# Mutations in a minibinder against a MaoC-like domain-containing protein

The target is a MaoC-like domain-containing protein from Pseudomonadales.

Target sequence: MSLVPITDPNLRESLLGSCYTACKLMDDESVRGFAEISGDTNPIHLDDDYASESRYKKRIAHGLLSASLFSGIFGTQFPGAGCVYAEQSLVFKRPVYIGDEVVATAELVSIDDSGQSLEFDTRCEVKGRRVLEGRAKVFIPKQR

Starting binder sequence: SIRARVAIQQEAAQAALQMLSIAYTEKNPELSKEASELLIEFYKLNKKSLKMSVDSAEKAFEKLLKKMEKFLKKYAKILNQ

Modelled complex:
């Protein structure tokens, strides 16, 4: 099943403003796993004693771990397999602590005339408060 | 819960990707139209879902997922003929 550019005007109108969500509990296992695969072993994420003396007072999850949920949305919900995740801006607003549940939202805000370039408003929240926000650009290639 | 609502929406989104493929590739106009209508219904629900209660959104996605799965089962049967 091949992903194709979104050129049908009725589909484009219905798609604009649609929102896709994912959530993740940022537990110790997840944060340690992300540290291992990313190489980011900063003790602010891993060491309770170090974190207790920091401005955050407790361990925090990696900001990019929260943002990684957008990749899951684009790859599995919309546009799905075959899409190219091309750009992502991020502004980190608040820390995410161990045990927080992060809800990620991607909202489609733009489709170009070719139906290939999609822009999303992307954000993560914990308990309804924004912890990061940004914009993503995702491509649907013409091939196939 | 928020997890259940997110999970059912994820399942519905995966079914909707199949609707999108059918809408673009199926040559039978009645089947293509059915897929497109279900897809549009899903996008509209997705658009308003953050304004709904968690429980209402979960139920709405579950109902729509069942409709999409019924169509996919019918479609698979037609392809085997």
């Amino acid at each position: 099943m091949s992903l194709v550019p979104i050129t049908d005007p009725n589909l484009r109108e219905s798609l604009l403003g649609s929102c896709y969500t994912a959530c993740k509990l940022m537990d110790d296992e997840s944060v340690r796993g992300f540290a291992e695969i990313s190489g980011d072993t900063n003790p602010i994420h891993l060491d309770d004693d170090y974190a207790s003396e920091s401005r955050y007072k407790k361990r925090i999850a990696h900001g990019l771990l929260s943002a990684s949920l957008f990749s899951g949305i684009f790859g599995t919900q919309f546009p799905g397999a075959g899409c190219v995740y091309a750009e992502q801006s991020l502004v980190f607003k608040r820390p995410v602590y161990i045990g927080d549940e992060v809800v990620a939202t991607a909202e489609l805000v733009s489709i170009d005339d070719s139906g290939q370039s999609l822009e999303f408003d992307t954000r993560c929240e914990v308990k309804g408060r924004r912890v990061l926000e940004g914009r993503a650009k995702v491509f649907i290639p013409k091939q196939r | 819960s928020i997890r259940a609502r997110v999970a059912i929406q994820q399942e519905a989104a995966q079914a909707a990707l199949q609707m999108l493929s059918i809408a673009y590739t199926e040559k039978n106009p009645e089947l293509s139209k059915e897929a497109s209508e279900l897809l549009i219904e899903f996008y509209k629900l997705n658009k308003k879902s953050l304004k709904m209660s968690v429980d209402s959104a979960e139920k709405a996605f579950e109902k729509l997922l069942k409709k999409m799965e019924k169509f996919l089962k019918k479609y698979a049967k037609i392809l085997n003929q």

All structures and binding effects described here are computed, and none of the binders has been made or tested.

## Binder helix 1

The first variant, p.Ala23Phe, replaces a binder alanine that makes no stable contact with the target. It is annotated as probably a much better binder. Phe23 packs against target Asp8 and Leu11, so the ring likely fills space that a methyl group cannot reach. This variant becomes the template, the design on which further mutations are made.

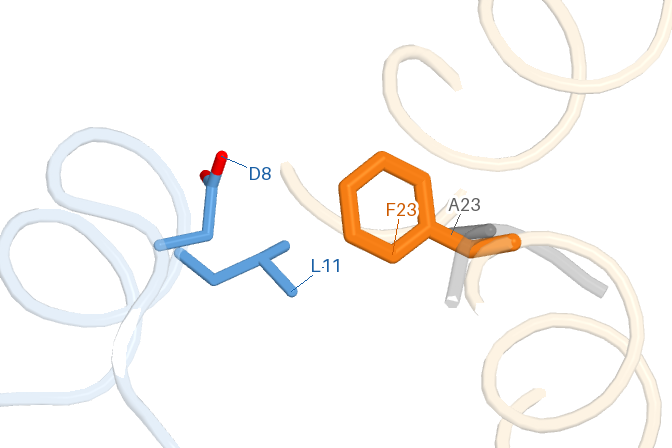
p.Ala23Phe beside target Asp8 and Leu11, with the old side chain in gray, the new one in orange and target residues in blue. These views use one predicted model apiece and draw its polar contacts as dashes; the text follows the consensus of the predictions, so the two can differ.

In p.Arg3Leu/p.Val6Glu, the original arginine packs on target Cys23 and forms a salt bridge with Glu101, while the valine lies against target Thr21, Ala22 and Cys23. Predicted affinity worsens sharply. No reliable bound arrangement emerges. Losing the salt bridge and putting a carboxylate in a packed site could each be costly, but their effects cannot be separated.

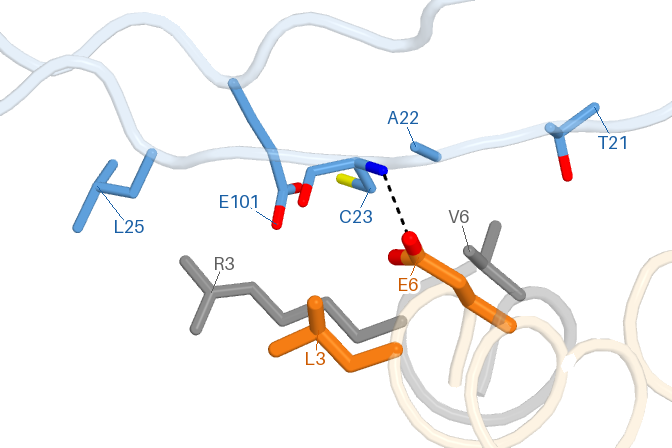
p.Arg3Leu/p.Val6Glu with target Thr21, Ala22, Cys23 and Glu101.

## Position 43 of binder helix 2

The mutation p.Tyr43Leu removes a ring that rests on target Leu11, Ser14 and Leu15. Modelling places the variant far below the template. Its position on the target is uncertain, which suggests that hydrophobicity alone cannot replace the size and shape of tyrosine.

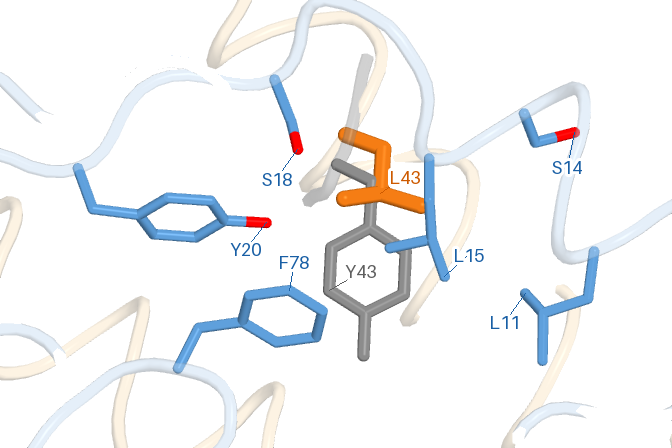
p.Tyr43Leu with target Leu11, Ser14, Leu15 and Tyr20.

The same tyrosine gives way to a flexible amide in p.Tyr43Gln. This is expected to be a heavy loss for binding. The complex again cannot be modelled with confidence. Glutamine can hydrogen bond, but presumably offers too little nonpolar surface to the target leucines.

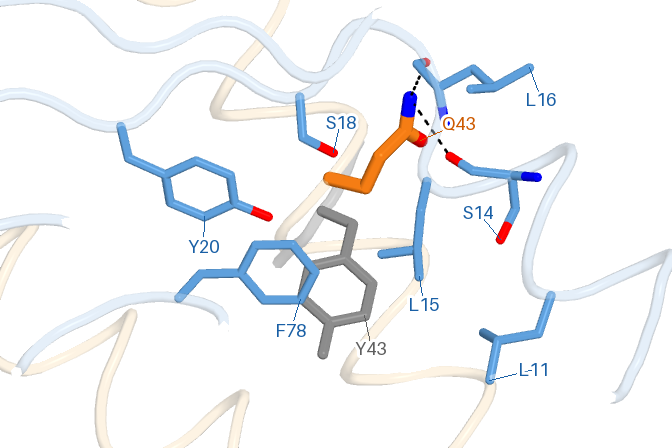
p.Tyr43Gln with target Leu11, Ser14, Leu15 and Ser18.

With p.Tyr43Val, a short, branched side chain takes the ring's place. The variant is probably a much worse binder. Val43 reaches only target Leu15, and binder Ile40 loses target Ser14, while contacts shift along helix 1. Together, these substitutions suggest that the site needs a large, flat side chain, so Tyr43 stays.

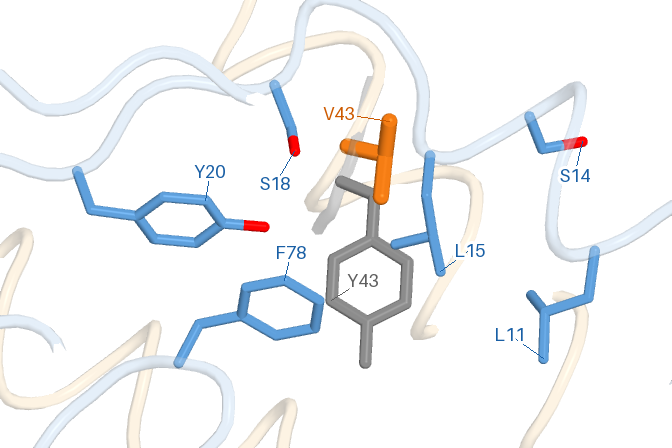
p.Tyr43Val with target Leu11, Ser14, Leu15 and Phe78.

## Helix 1 opposite target Asp8 and Gln77

The variant p.Phe23His alters the ring that packs on target Asp8 and Leu11. Predicted affinity is maintained. His23 keeps the Leu11 contact and hydrogen bonds to Asp8, and binder Tyr24 gains hydrogen bonds to the backbone of target Thr7 and Asp8. Polar bonding may offset the loss of hydrophobic surface. The template retains Phe23.

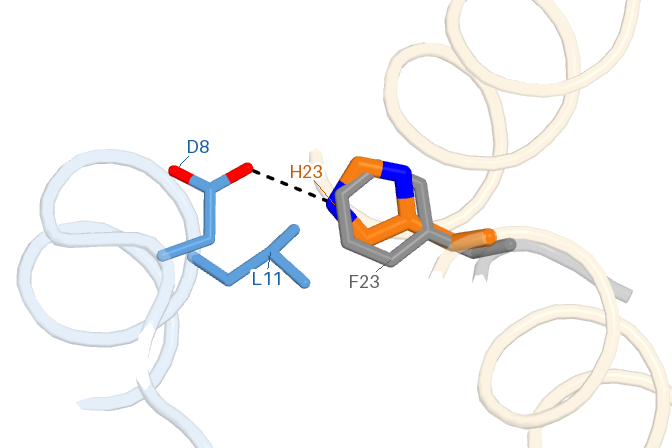
p.Phe23His beside target Asp8 and Leu11.

In p.Ala13Ser, a hydroxyl is added to a binder residue that packs against target Gln77. The calculation places this variant above the template. Ser13 preserves the packing and hydrogen bonds to Gln77, while binder Tyr24 picks up target Leu11. A small polar group plausibly satisfies the glutamine without crowding it. The mutation is carried forward.

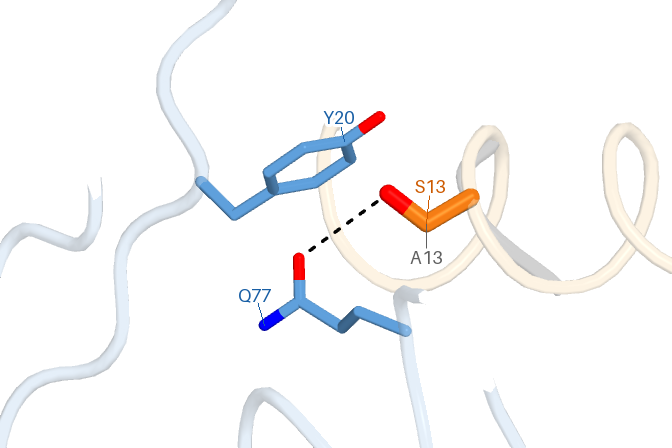
p.Ala13Ser with target Tyr20 and Gln77.

## Contacts along the target strand

The mutation p.Leu50Phe enlarges a helix 2 residue that lies on target Cys19. It is predicted to weaken binding. Phe50 still touches Cys19, and binder Lys47 gains a hydrogen bond to the backbone of target Glu13, so the contacts do not explain the decline. The rigid ring may simply fit less well.

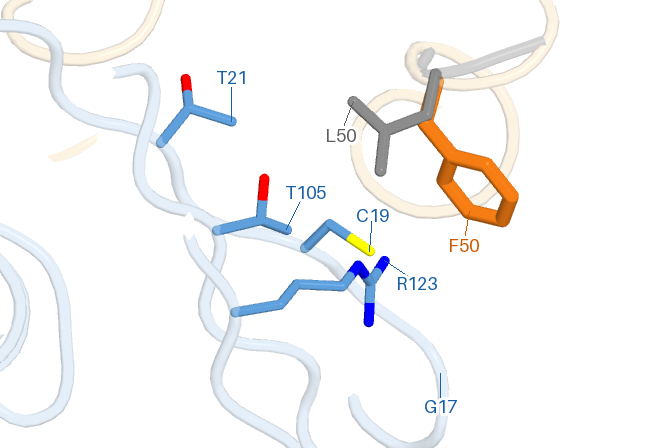
p.Leu50Phe with target Gly17, Cys19, Thr21 and Arg123.

The variant p.Val6Ile/p.Leu17Asn changes the valine on target Thr21, Ala22 and Cys23, and a leucine that packs on target Gln77 and Gly80. It is annotated as probably a worse binder. Ile6 keeps the valine's partners, whereas Asn17 trades packing for a hydrogen bond to the Gln77 backbone. Binder Tyr24 and Asn46 lose hydrogen bonds to the backbone of target Pro5 and Cys19, respectively. Reduced packing at position 17 is a plausible cause, although neither mutation is examined alone.

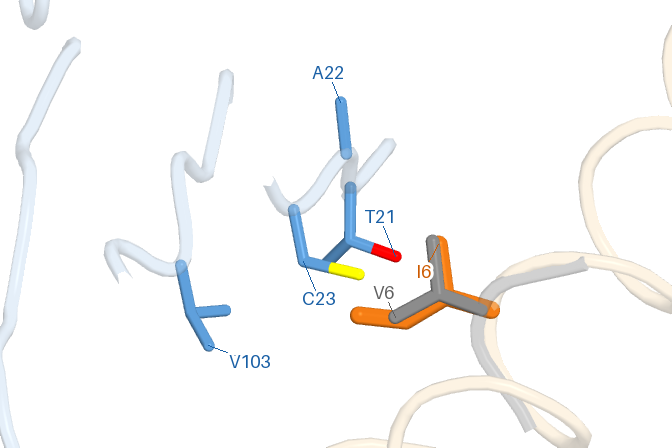
p.Val6Ile with target Thr21, Ala22, Cys23 and Val103.

## Helix 1 opposite target Gln77 and the N terminus

In p.Gln10Tyr, the outgoing glutamine packs against target Gln77. Computed affinity holds steady. Tyr10 covers both Thr76 and Gln77 of the target, but binder Ser13 loses its hydrogen bond to Gln77. These changes may cancel, and the template is unchanged.

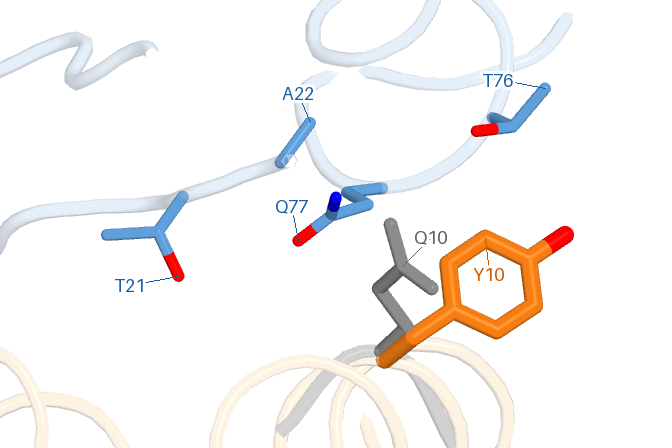
p.Gln10Tyr with target Thr21, Ala22, Thr76 and Gln77.

The mutation p.Ser21Tyr replaces a binder serine that touches target Met1. Modelling puts it level with the template, and it is not adopted. Tyr21 extends the contact to target Ser2. Chain ends are often mobile, which may explain why covering more of this one adds little.

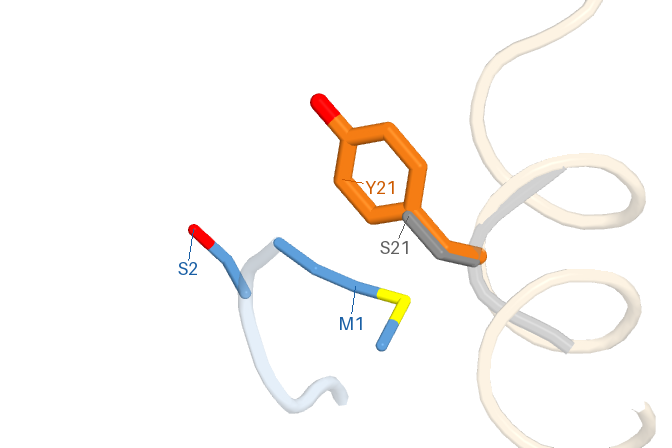
p.Ser21Tyr beside target Met1 and Ser2.

With p.Gln10Lys, the glutamine against target Gln77 becomes positively charged. The change is expected to be neutral for binding and is not retained. Lys10 packs on the same residue and forms no salt bridge. Position 10 appears to accept quite different side chains that can lie along Gln77.

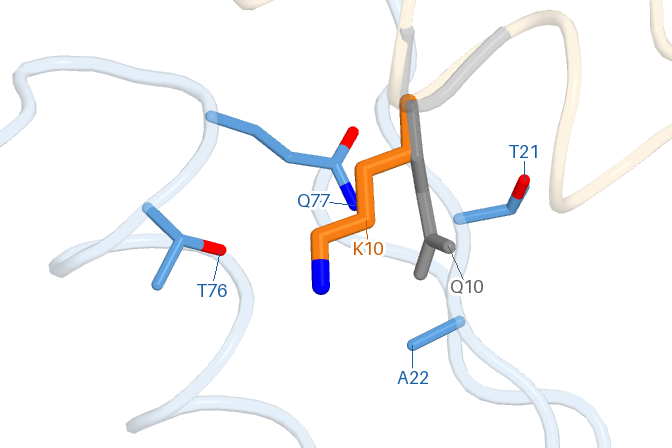
p.Gln10Lys with target Thr21, Ala22, Thr76 and Gln77.

The variant p.Gln10Tyr/p.Gln18Glu replaces that glutamine along with another that only grazes target Met1. It is probably a better binder and becomes the template. Tyr10 again covers target Thr76 and Gln77, while Glu18 has no persistent partner. Binder Tyr24 gains a hydrogen bond to target Thr7, and the bond from binder Ser13 to Gln77 is lost. Since p.Gln10Tyr alone is neutral, the gain seems to require Glu18, by itself or in combination, but the contacts give no clear mechanism.

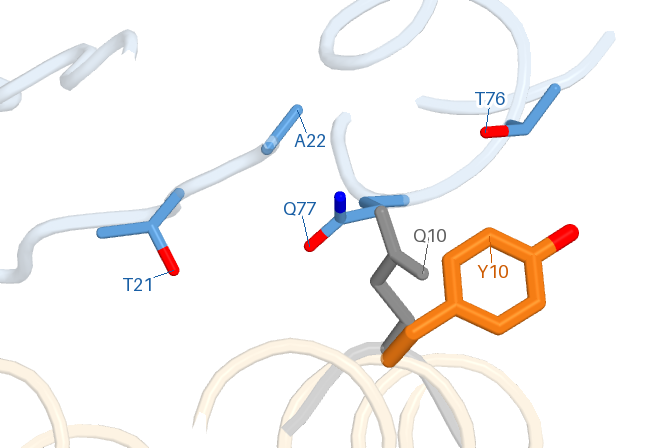
p.Gln10Tyr with target Thr76 and Gln77.

In p.Met19Val/p.Ser21Tyr/p.Phe61Tyr, the serine touches target Met1, whereas the helix 1 methionine and helix 3 phenylalanine have no regular target contact. Predicted affinity improves, and all three mutations are kept. Tyr21 packs on target Met1 and Ser2, Val19 and Tyr61 remain unengaged, and binder Ser13 regains its hydrogen bond to target Gln77. Because p.Ser21Tyr is neutral on an earlier template, a change in the binder's own packing may contribute, but no single mutation can be credited.

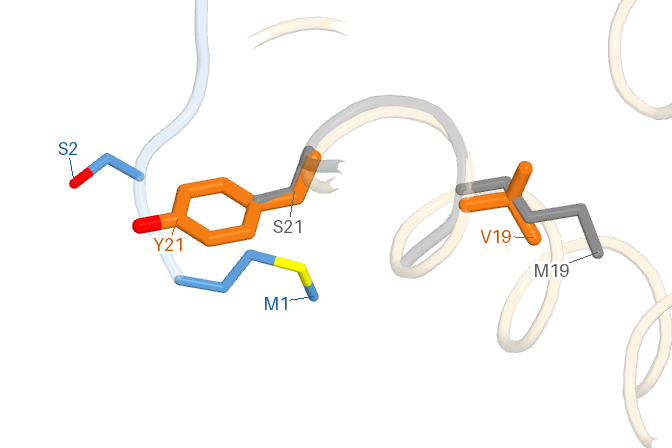
p.Met19Val and p.Ser21Tyr with target Met1 and Ser2.

## Packing and hydrogen bonds of helices 1 and 2

The variant p.Val6Tyr/p.Gln9Ile/p.Glu18Ile alters the valine on target Thr21, Ala22 and Cys23, and the glutamate, which in this template touches target Met1. It also removes a glutamine that hydrogen bonds to target Thr21 and to the backbone of Cys19 and Thr21. The calculation places it far below the template. Tyr6 loses Ala22, Ile9 only brushes Thr21 and Gln77, and Ile18 stays on Met1. Isoleucine cannot replace the amide's hydrogen bonds, and tyrosine may be too bulky at position 6; either could contribute.

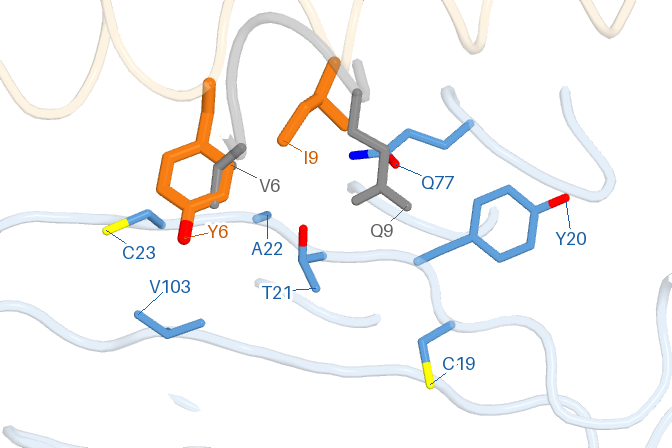
p.Val6Tyr and p.Gln9Ile with target Cys19, Thr21, Ala22, Cys23 and Gln77.

In p.Ser13Ala/p.Leu17Tyr/p.Asn46Ser, the original serine and leucine both contact target Gln77. The asparagine packs on target Ser18, pairs backbone to backbone with Cys19 and hydrogen bonds to Tyr20. The combination is expected to weaken binding greatly. Ala13 cannot hydrogen bond to Gln77 through its side chain, and Tyr17 leaves Gln77 for target Met1, Leu3 and Gly80. Ser46 retains Ser18 and Cys19 but loses Tyr20. The new contacts apparently fail to make up for those lost, though each mutation's share is unknown.

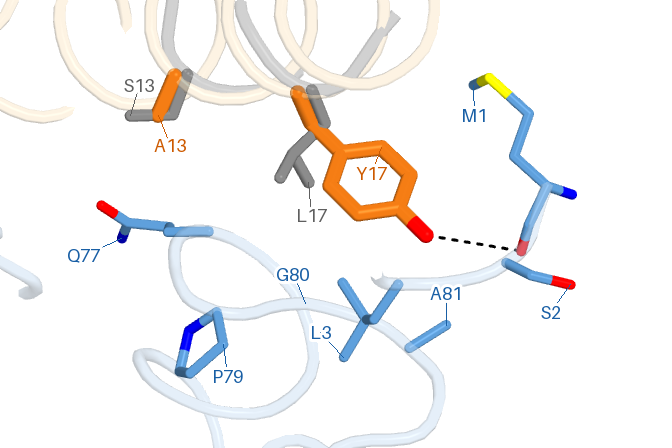
p.Ser13Ala and p.Leu17Tyr with target Met1, Leu3, Gln77 and Gly80.

## Positions away from the interface

The mutation p.Glu37Ala removes a helix 2 charge that has no lasting target contact. It is annotated as probably neutral and is not kept. Ala37 is equally uninvolved, and both residues suit a helix.

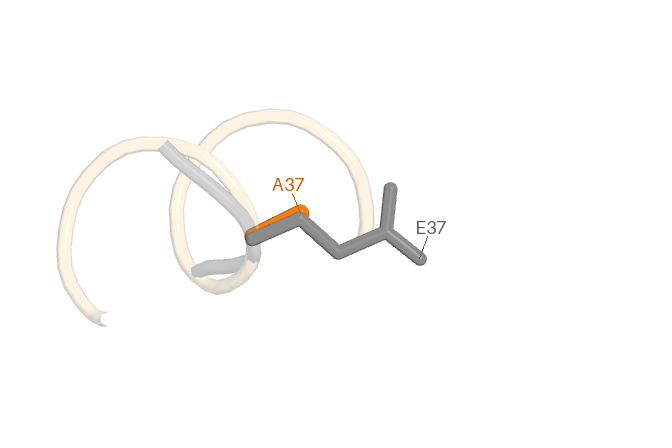
p.Glu37Ala, with no target residue near enough to be drawn.

The variant p.Asn80Ser changes a non-contacting residue near the end of helix 3. Predicted affinity is maintained, and the template keeps Asn80. Ser80 also stays clear of the target, which likely explains the lack of effect.

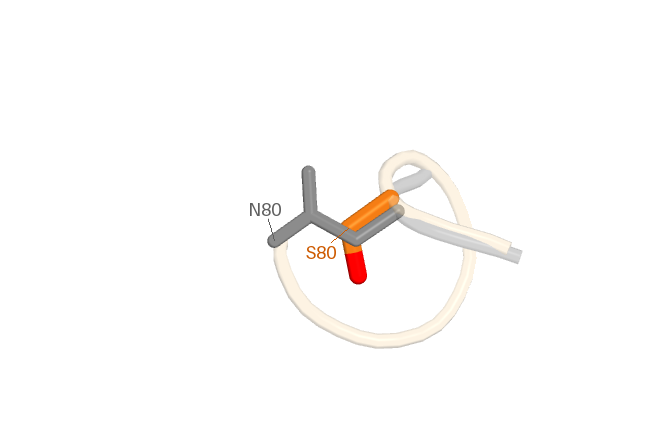
p.Asn80Ser, with no target residue close enough to show.

## Side chains around target Leu11 and Gln77

In p.Leu17Asn/p.Phe23Ile/p.Tyr43Ile, the outgoing leucine packs on target Gln77, the phenylalanine on Asp8 and Leu11, and the tyrosine on Leu11, Ser14 and Leu15. Modelling places the variant far below the template. Asn17 hydrogen bonds to the Gln77 backbone, Ile23 makes no stable contact, and Ile43 retains only Ser14 and Leu15. Losing both rings from target Leu11 is a likely cause, consistent with the single substitutions at position 43, although Asn17 may add to the cost.

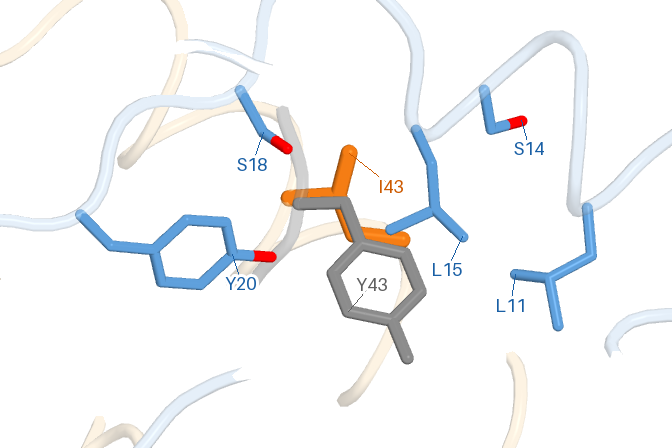
p.Tyr43Ile with target Leu11, Ser14, Leu15, Ser18 and Tyr20.

## What the target favors

The best design overall carries p.Gln10Tyr/p.Ala13Ser/p.Gln18Glu/p.Met19Val/p.Ser21Tyr/p.Ala23Phe/p.Phe61Tyr. It is predicted to bind far better than the starting design, and its interface is modelled with confidence.

Final binder sequence: SIRARVAIQYEASQAALEVLYIFYTEKNPELSKEASELLIEFYKLNKKSLKMSVDSAEKAYEKLLKKMEKFLKKYAKILNQ

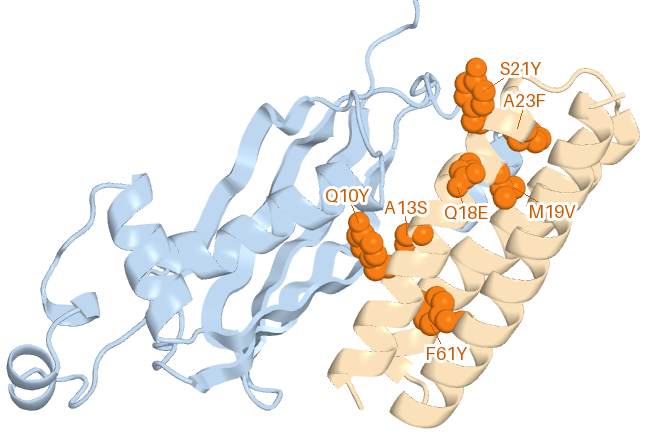
The final complex, with the target in pale blue, the binder in pale orange and side chains that differ from the start as orange spheres.

Above all, the predictions favor aromatic side chains around target Leu11. Binder Tyr43 covers Leu11, Ser14 and Leu15, and leucine, glutamine and valine are each poor substitutes. Position 23 benefits from a ring against target Asp8 and Leu11, with phenylalanine and histidine about equal. Binder Tyr24, Leu39 and Ile40 also line this region but are never varied.

Along the target strand from Ser18 to Cys23, the predictions favor leucine over phenylalanine at binder position 50. They also support keeping Arg3 and a compact Val6 against target Cys23, and the hydrogen-bonding amides Gln9 and Asn46, although these four are changed only in combinations. At target Gln77, they prefer a small hydroxyl-bearing residue at binder position 13 and, less certainly, leucine at position 17. Position 10 accepts glutamine, tyrosine or lysine, and positions 37 and 80 tolerate the substitutions tried. Glu18, Val19, Tyr21 and Tyr61 are favored only as parts of combinations.

The modelled results argue against giving up the rings at positions 23 and 43 and, more tentatively, against charge or bulk at position 6 or the loss of the amides that bond to the target strand.